# Mutating a minibinder against a Lactiplantibacillus ABC-type quaternary amine transporter

Target sequence: MVAIKLQHVSKSYQGPVIEDLNLTIPTQQITALVGPSGSGKSTLLNLIAGLTTPDSGQIWFDEQPIFDADQSLNCPPAKRQLAMVFQDFALWPHMTVHQNIAFAIETHLSKAECRKRVEWALAQVSLADYGQRYPRELSGGQQQRVALARALATQPDLILFDEALSALDPQLRLQLQQDISALVKAHHLTAIFVTHDRQEALRIADNIVLLHAGRVVQSDTAANLYQHPRNQFAARFMGPLNQIDDHTAVRPEHVHLAEQGADSPCYSGQILTSTFMGDHYDTLVQMADYQWHLKTALPYAPATITMTVDSSAILTY

Starting binder: MKKVKIKEEEIKYYGIDKFSDREDYEFESYEEAKEFIETFLKVRPNANLNEEALDKFVDKLTEEL

Co-folded model of the target and the binder:
């Protein structure tokens, strides 16, 4: 069980990348680190893993100090008791599936214990009987499952995923998101996911940490981040946003077509298009200063329309 | 102290160049190279070799400059 605490952590290369960051990552949960390119999310993951060293501050795993600039304490990556999974699978093509997993653990186990651990790990990812195959004989999804099995075989309390699903096709990505979530929960693991994909974070994470310019913008559940964003950046990052004015907005699902004579406050606009999205239409409306997106059950031809908004759902920032 | 490098064939064979953005794999000492290789093993294959196995692996991958 590992909770992670960062206190006053900074890191610069040619300019600031992480600036006086304070963050607690809860134990036995999936935390997603999200944000635009250059926000510091990969650097933050590398600081936790020990792949780069903070310039200042402290990092704790539970009550154990892992890094402390003032104490000259810097636990090396090999001693941090974690496993990592990457988007390029990191499998050695000259080794079988069994050998790829066994290499991580065999120097600490008998031959019989190692074999049982490898078999157990492969069963966890639904790849029993694949031990004698080489990576080139596997799909990309199967290769990622082998990489996950390899991480599990080390019996970690903390797993770090660095864009681990980004190289996979969308259908396979969805399946692996579900599989990873189930495995992390079943084994009571702490997991950190770095991803640039908002939808991946919404599907997999118990907690989302939104980064921008080396600072934490907001750390919250997905629902709270979506419904109560701290600022416009967080609001726009989490989903489509219909701007009302410079300081208020409303999400598409809270805008409704109104009949004439409605007694609620109304907005008028011109329908431009309706695009089929599977479970709804994305109906684009030209307003005076902005374009709005509505989620409609039916397609609409170009026309002038009146809309209402759920006043309780108006975001203010 | 003797400078060492990771052999070019081993860099490709183990995919070390996919782990690191380094321009070269030359180190000021054996100990510096060992630390780098230990980190690579921990991170990419998630391997935590015992000390004897780690030294053998480092010896295999490196040579003096």
């Amino acid at each position: 069980m590992v909770a992670i605490k960062l206190q006053h952590v900074s890191k610069s290369y040619q300019g600031p990348v992480i600036e006086d960051l304070n963050l607690t990552i809860p134990t036995q949960q999936i935390t997603a680190l999200v944000g635009p390119s250059g926000s510091g999310k990969s650097t933050l993951l590398n600081l936790i893993a020990g792949l780069t060293t903070p310039d200042s501050g402290q990092i704790w795993f539970d009550e154990q100090p892992i890094f402390d600039a003032d104490q000259s304490l810097n636990c090396p990556p090999a001693k941090r008791q974690l496993a990592m999974v990457f988007q390029d699978f990191a499998l050695w093509p000259h080794m079988t599936v069994h050998q790829n997993i066994a290499f991580a653990i065999e120097t600490h186990l008998s031959k019989a214990e190692c074999r049982k651990r490898v078999e157990w790990a492969l069963a966890q990812v639904s790849l029993a009987d694949y031990g004698q195959r080489y990576p080139r004989e596997l799909s990309g999804g199967q290769q990622q499952r082998v990489a996950l099995a390899r991480a599990l075989a080390t019996q970690p309390d903390l797993i770090l995923f660095d864009e681990a699903l980004s190289a996979l096709d969308p259908q396979l990505r969805l399946q692996l998101q579900q599989d990873i979530s189930a495995l992390v929960k079943a084994h009571h693991l702490t997991a950190i996911f770095v991803t640039h994909d908002r939808q991946e974070a919404l599907r997999i994470a118990d907690n989302i940490v939104l980064l921008h310019a080396g600072r934490v913008v907001q750390s919250d559940t997905a629902a709270n981040l979506y419904q109560h964003p701290r600022n416009q950046f967080a609001a726009r990052f989490m989903g489509p946003l219909n701007q009302i004015d410079d300081h208020t907005a409303v999400r598409p699902e809270h805008v409704h077509l109104a009949e004439q004579g409605a007694d609620s406050p109304c907005y008028s606009g011109q329908i431009l298009t309706s695009t089929f999205m599977g479970d709804h239409y994305d109906t684009l409306v030209q307003m005076a200063d902005y374009q709005w997106h509505l989620k409609t059950a039916l397609p609409y031809a170009p026309a002038t329309i009146t809309m209402t908004v759920d006043s309780s759902a108006i975001l203010t920032y | 102290m003797k400078k060492v490098k990771i052999k070019e064939e081993e860099i490709k064979y183990y995919g070390i160049d996919k782990f690191s953005d380094r321009e070269d794999y030359e180190f000021e000492s054996y100990e510096e190279a060992k630390e780098f290789i230990e980190t690579f093993l921990k991170v990419r294959p998630n391997a935590n070799l015992n000390e004897e196995a780690l030294d053998k692996f480092v010896d295999k991958l490196t040579e003096e400059l």

All structures and binding outcomes here are computed predictions, and none comes from an experiment.

## Round 1: E38D, A47I

In the starting binder, our first template, Glu38 on helix 2 touches target Ala78, and loop residue Ala47 lies against target Phe103 and Ala104. In the prediction, E38D with A47I appears to compromise binding severely. No reliable complex emerges. Isoleucine may crowd the alanine's site, though either mutation could be responsible.

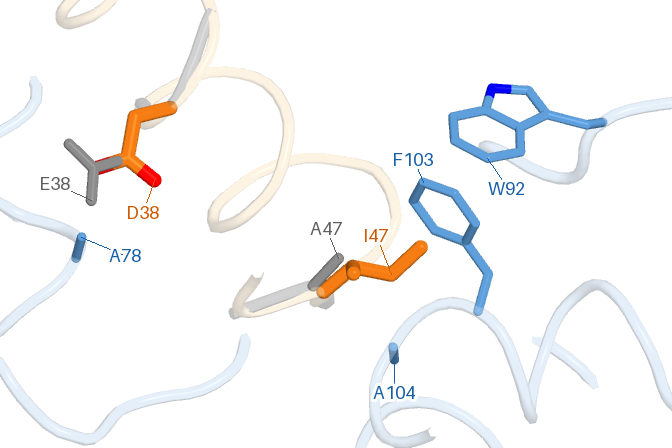
A47I and E38D overlaid on the template's pose, with old side chains gray, new ones orange, and target Ala78, Trp92, Phe103 and Ala104 blue. Here and below, any dashes link polar atoms that lie close in one sampled model; the text counts only contacts that most of the models share.

## Round 2: Y13K, N50T

Binder Tyr13, on helix 1, rests on target His94, while loop residue Asn50 packs and hydrogen-bonds with target Thr107. The mutations seem to enhance predicted affinity greatly, and both enter the template. Lys13 keeps the packing and adds a backbone hydrogen bond to target His94. Thr50 retains only packing, and binder Pro45 loses its bond to target Arg150, so the contacts hardly explain the gain.

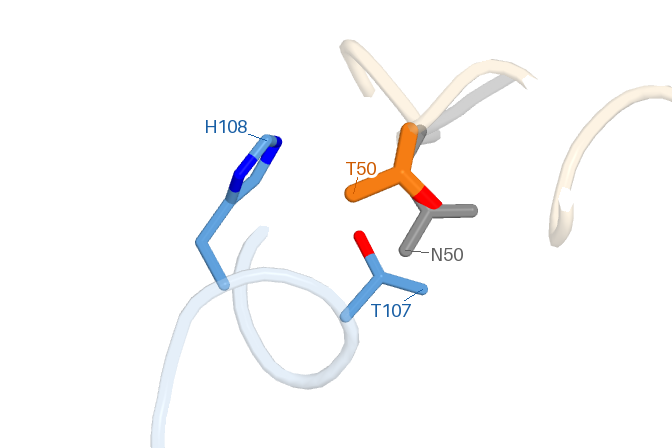
N50T beside target Thr107 and His108.

## Round 3: K18N, F57K

The binder's loop residue Lys18 grazes target Asp88, and Phe57 on helix 3 meets target Phe103. Computed against the template, this pair is strongly negative for binding. The binder cannot be placed with confidence, plausibly because a charged lysine is a poor partner for an aromatic ring.

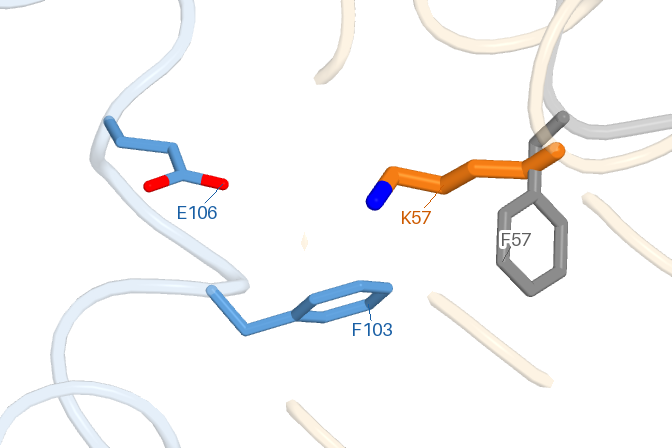
F57K with target Phe103 and Glu106.

## Round 4: V43Y, N46G, T50D

Binder Val43, on helix 2, sits among target Leu51, Met84 and Phe86. In the following loop, Asn46 bonds to the target's Met84 backbone and Thr50 touches target Thr107. As modelled, the trio appears to compromise binding. Tyr43 reaches additional target residues, including Ala49, but Gly46 and Asp50 largely disengage. Lost loop anchoring probably outweighs the tyrosine's reach.

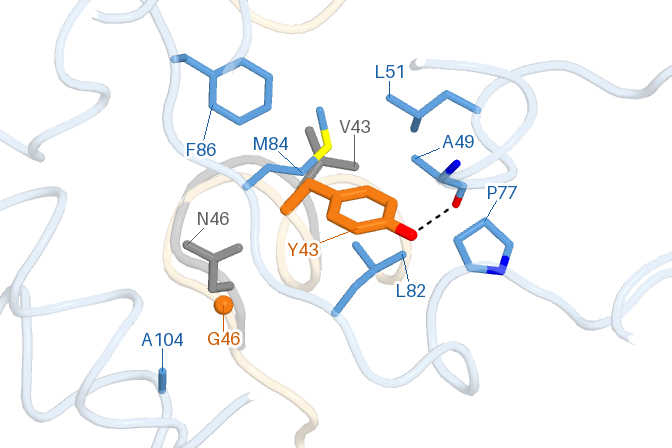
V43Y and N46G amid target Ala49, Leu51, Met84 and Phe86.

## Round 5: T50Q, A53S

Binder Thr50 and Ala53, the latter on helix 3, both lean on target Thr107. These mutations seem to diminish predicted affinity sharply. With no dependable pose, the cause is uncertain, though a longer amide and an added hydroxyl may suit this small packing site poorly.

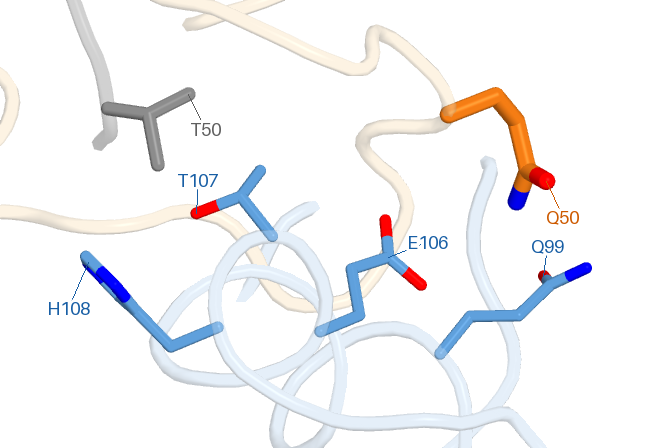
T50Q overlaid on the template's pose, near target Glu106, Thr107 and His108.

## Round 6: I11V, I16L, P45I

Binder Ile11 and Ile16 make no lasting target contact, whereas Pro45, ending helix 2, lies against target Trp92, Phe103 and Arg150. The computed outcome is positive for binding, and all three mutations join the template. Ile45 keeps those partners and restores the backbone hydrogen bond to target Arg150, while Val11 and Leu16 stay off the interface. A larger aliphatic group against the aromatics is the likeliest cause, although P45I is never tested alone.

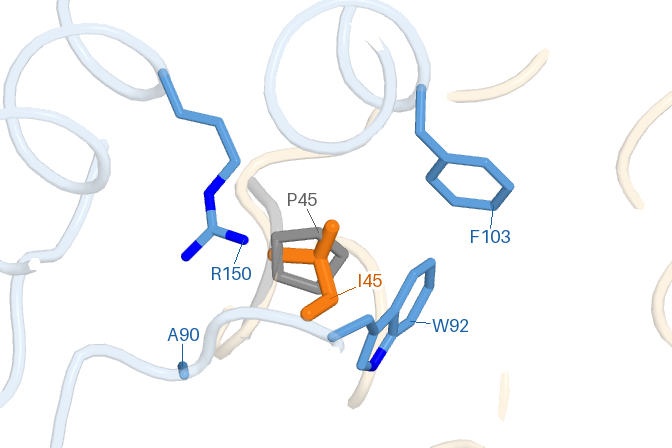
P45I among target Ala90, Trp92, Phe103 and Arg150.

## Round 7: R44N, A53V, F57M

Binder Arg44, on helix 2, lies on target Phe86 and forms a salt bridge with target Asp88. Ala53 and Phe57 touch target Thr107 and Phe103, respectively. The prediction suggests that these mutations badly compromise binding. Val53 and Met57 keep their partners, but Asn44 holds only its backbone bond to target Arg150, and binder Thr50 disengages. Losing the salt bridge probably contributes.

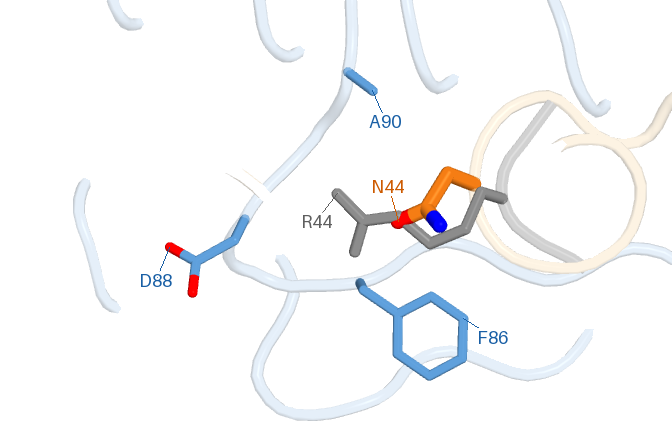
R44N with target Phe86, Asp88 and Ala90.

## Round 8: I45V, F57P

Binder Ile45 and Phe57 share target Phe103, and Ile45 also meets target Trp92 and Arg150. The pair seems to diminish modelled affinity drastically. No convincing pose is found. Proline removes an aromatic ring and may distort helix 3, making it a stronger suspect than the modest trim to valine.

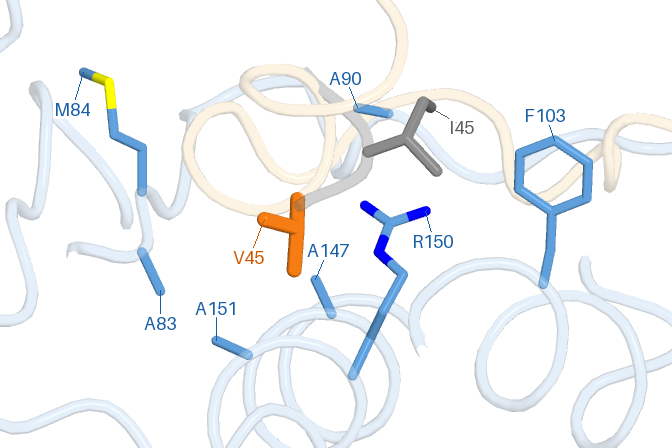
I45V overlaid on the template's pose, near target Ala90, Phe103 and Arg150.

## Round 9: Y14W, A53L

Binder Tyr14, on helix 1, packs against target Trp92 and His94, while Ala53 touches target Thr107. Relative to the template, the computed effect on binding is negative. Both replacements keep their partners, and Trp14 adds target Met95, yet binder Ile45, Thr50 and Phe57 each lose an interaction. The extra bulk may lever the binder out of position.

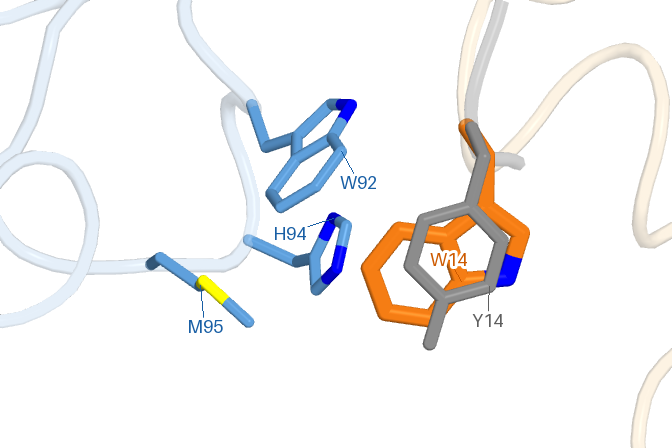
Y14W beside target Trp92, His94 and Met95.

## Round 10: Y14W, R44H, A47R

In the template, Tyr14 engages target Trp92 and His94, Arg44 pairs with target Asp88, and Ala47 faces target Phe103 and Ala104. By the calculation, these mutations appear to weaken binding greatly. The complex is too uncertain to read. Histidine, shorter and mostly neutral, probably cannot keep the salt bridge, and arginine may not fit at position 47.

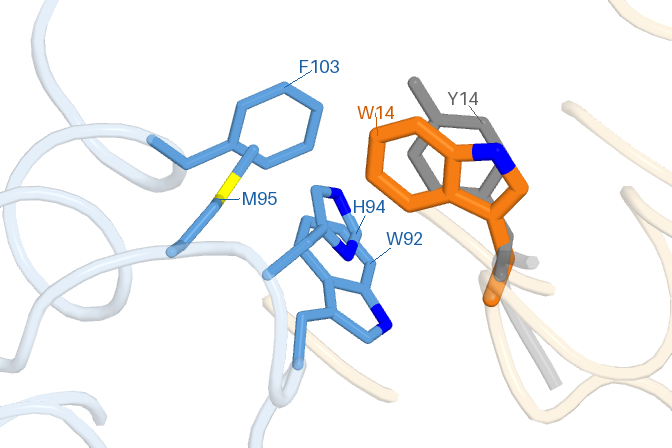
Y14W with target Trp92, His94, Met95 and Phe103.

## Round 11: Y14I, L41W

Binder Tyr14 and Leu41 both contact target Trp92, and Leu41, on helix 2, also reaches target Phe103. Predicted affinity seems to fall steeply. Ile14 only brushes target Trp92 and loses its backbone bond there, while binder Trp41 and Phe40 both leave that ring. New backbone bonds from binder Asn48 apparently cannot compensate for uncovering it.

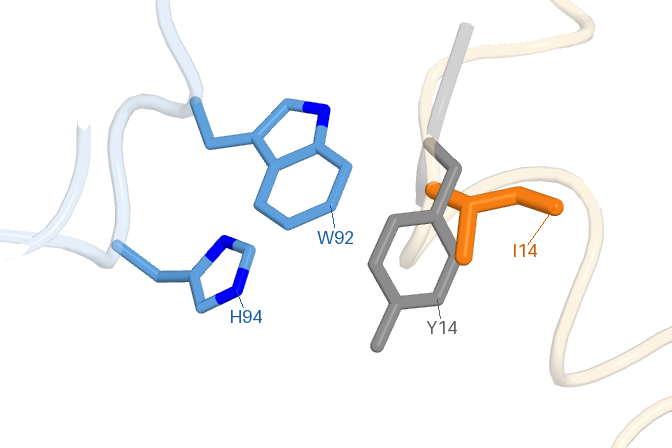
Y14I near target Trp92 and His94.

## Round 12: Y14R, V43I, A47V

Binder Tyr14 covers target Trp92 and His94, Val43 occupies the patch around target Met84, and Ala47 meets target Phe103 and Ala104. The computed result is strongly negative for binding. Ile43 and Val47 preserve their contacts, but Arg14 leaves target His94, and binder Leu41 loses both aromatic partners. Even small additions of bulk may shift how helix 2 sits, though the new charge could matter too.

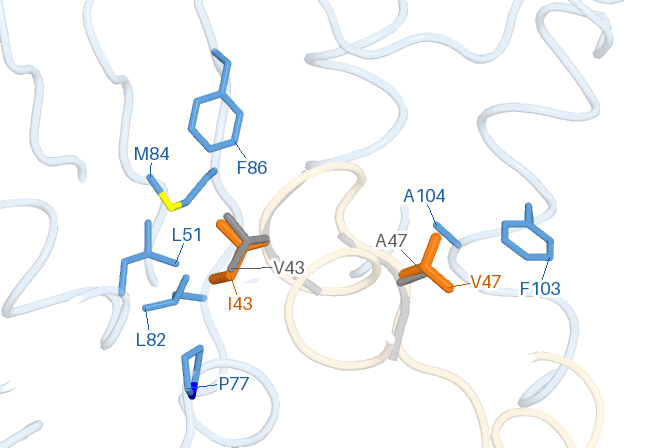
V43I and A47V with target Leu51, Met84, Phe86, Phe103 and Ala104.

## Round 13: T50D, L65E

In the current template, Thr50 touches target Thr107 and bonds to it through the backbone, while terminal Leu65 has no stable target contact. In the prediction, the pair appears neutral, and the template is retained. Asp50 trades packing for another hydrogen bond to target Thr107, and binder Ala53 loses its contact there, plausibly an even exchange.

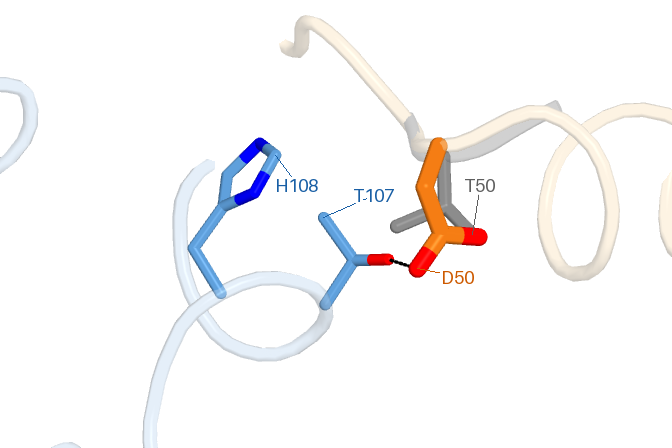
T50D beside target Thr107 and His108.

## Round 14: R44K, N48R, L49S

Binder Arg44 pairs with target Asp88. In the loop, the Asn48 backbone bonds to target His108, and Leu49 covers target Phe103 and Thr107. These mutations seem to cut predicted affinity sharply. Lys44 keeps the salt bridge but loses the backbone bond to target Arg150, Arg48 gains hydrogen bonds, and Ser49 scarcely reaches the target. The added polar contacts probably cannot replace leucine's hydrophobic packing.

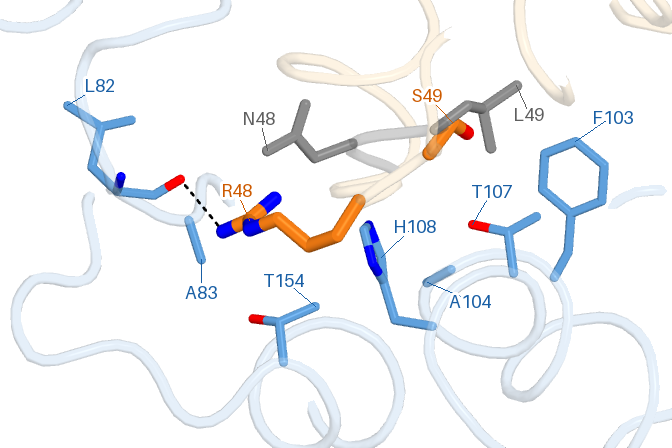
N48R and L49S among target Leu82, Phe103, Ala104, Thr107 and His108.

## Round 15: K42N, N46M, L49I

Binder Lys42 and Asn46 hydrogen-bond to the target backbone at Leu82 and Met84, respectively, and Leu49 rests on target Phe103 and Thr107. Computed against the template, the set is heavily unfavorable for binding. Both bonds vanish as Asn42 withdraws and Met46 packs toward target Leu51, while Ile49 keeps only target Thr107. Greasy contact seems a poor substitute for satisfying the target's backbone polar groups.

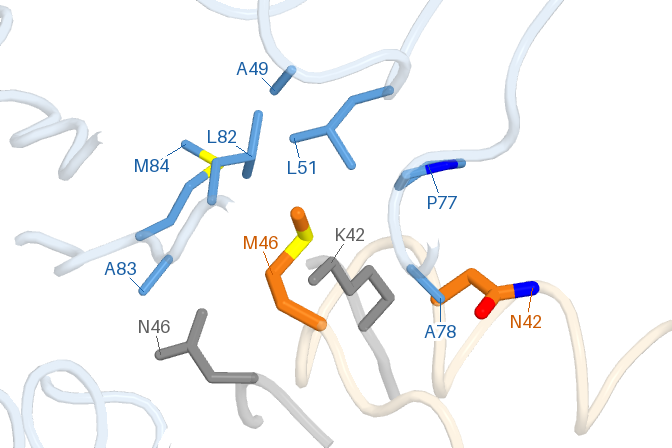
N46M and K42N near target Leu51, Pro77, Leu82 and Met84.

## Round 16: K13Q, E38K, F40L

Binder Lys13, Glu38 and Phe40 touch target His94, Ala78 and Trp92, respectively. As modelled, the mutations appear to compromise binding severely. Gln13 holds its contact, but Lys38 and Leu40 lose theirs, and binder Arg44 and Thr50 lose backbone bonds. That points tentatively to the charge reversal or the missing ring on helix 2.

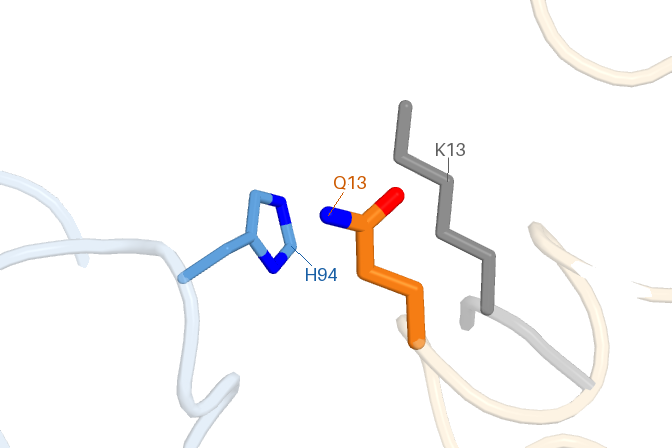
K13Q beside target His94.

## Round 17: K42F, V43Y, T50D

Binder Lys42 lies along target Pro77 and Ala78 and bonds to the target's Leu82 backbone. Val43 contacts target Leu51, Met84 and Phe86, and Thr50 meets target Thr107. The trio seems to diminish predicted affinity. Phe42 packs but cannot make lysine's hydrogen bond, Tyr43 misses target Phe86, and Asp50 hydrogen-bonds without packing. Since T50D appears tolerated in round 13, the aromatics are the likelier cause.

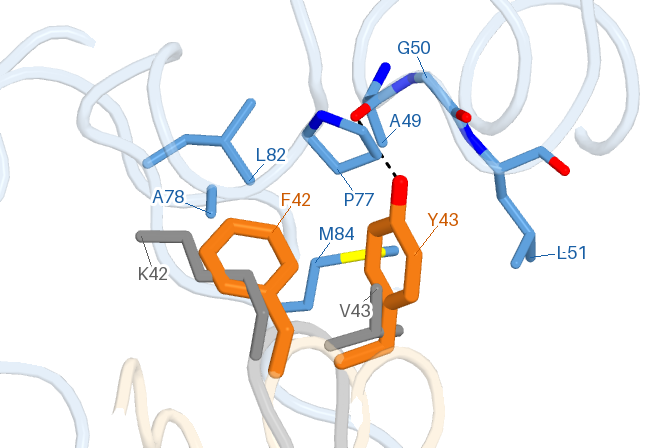
V43Y and K42F among target Leu51, Pro77, Ala78, Leu82 and Met84.

## What the target wants from a binder

The best design is the round 6 template, carrying I11V, Y13K, I16L, P45I and N50T. It is predicted to bind far better than the start, with a confidently modelled interface.

Final sequence: MKKVKIKEEEVKKYGLDKFSDREDYEFESYEEAKEFIETFLKVRINANLTEEALDKFVDKLTEEL

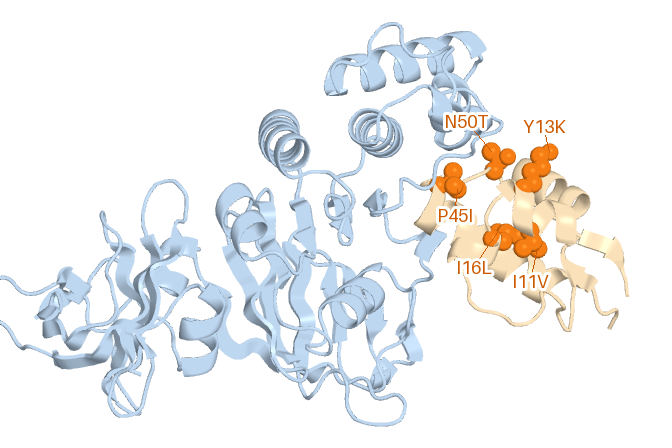
The final complex, with the target pale blue, the binder pale orange and side chains that differ from the start as orange spheres.

Because mutations always come in groups, preferences at single positions are inferences. The predictions favor hydrophobic cover for target Trp92 and Phe103: aromatics at binder positions 14, 40 and 57, leucines at 41 and 49, and isoleucine at 45. A compact Val43 suits the patch formed by target Leu51, Met84 and Phe86.

Around that core, they favor binder Arg44 opposite target Asp88, with Lys42 and Asn46 hydrogen-bonding to the target backbone. Binder Lys13 suits target His94, and a short polar residue at 50, threonine or aspartate, suits target Thr107.

They disfavor enlarging binder Val43, Ala47 or Ala53, replacing the aromatic and leucine contacts, and removing the polar anchors. Extra contacts at one site do not appear to pay when established ones are lost elsewhere.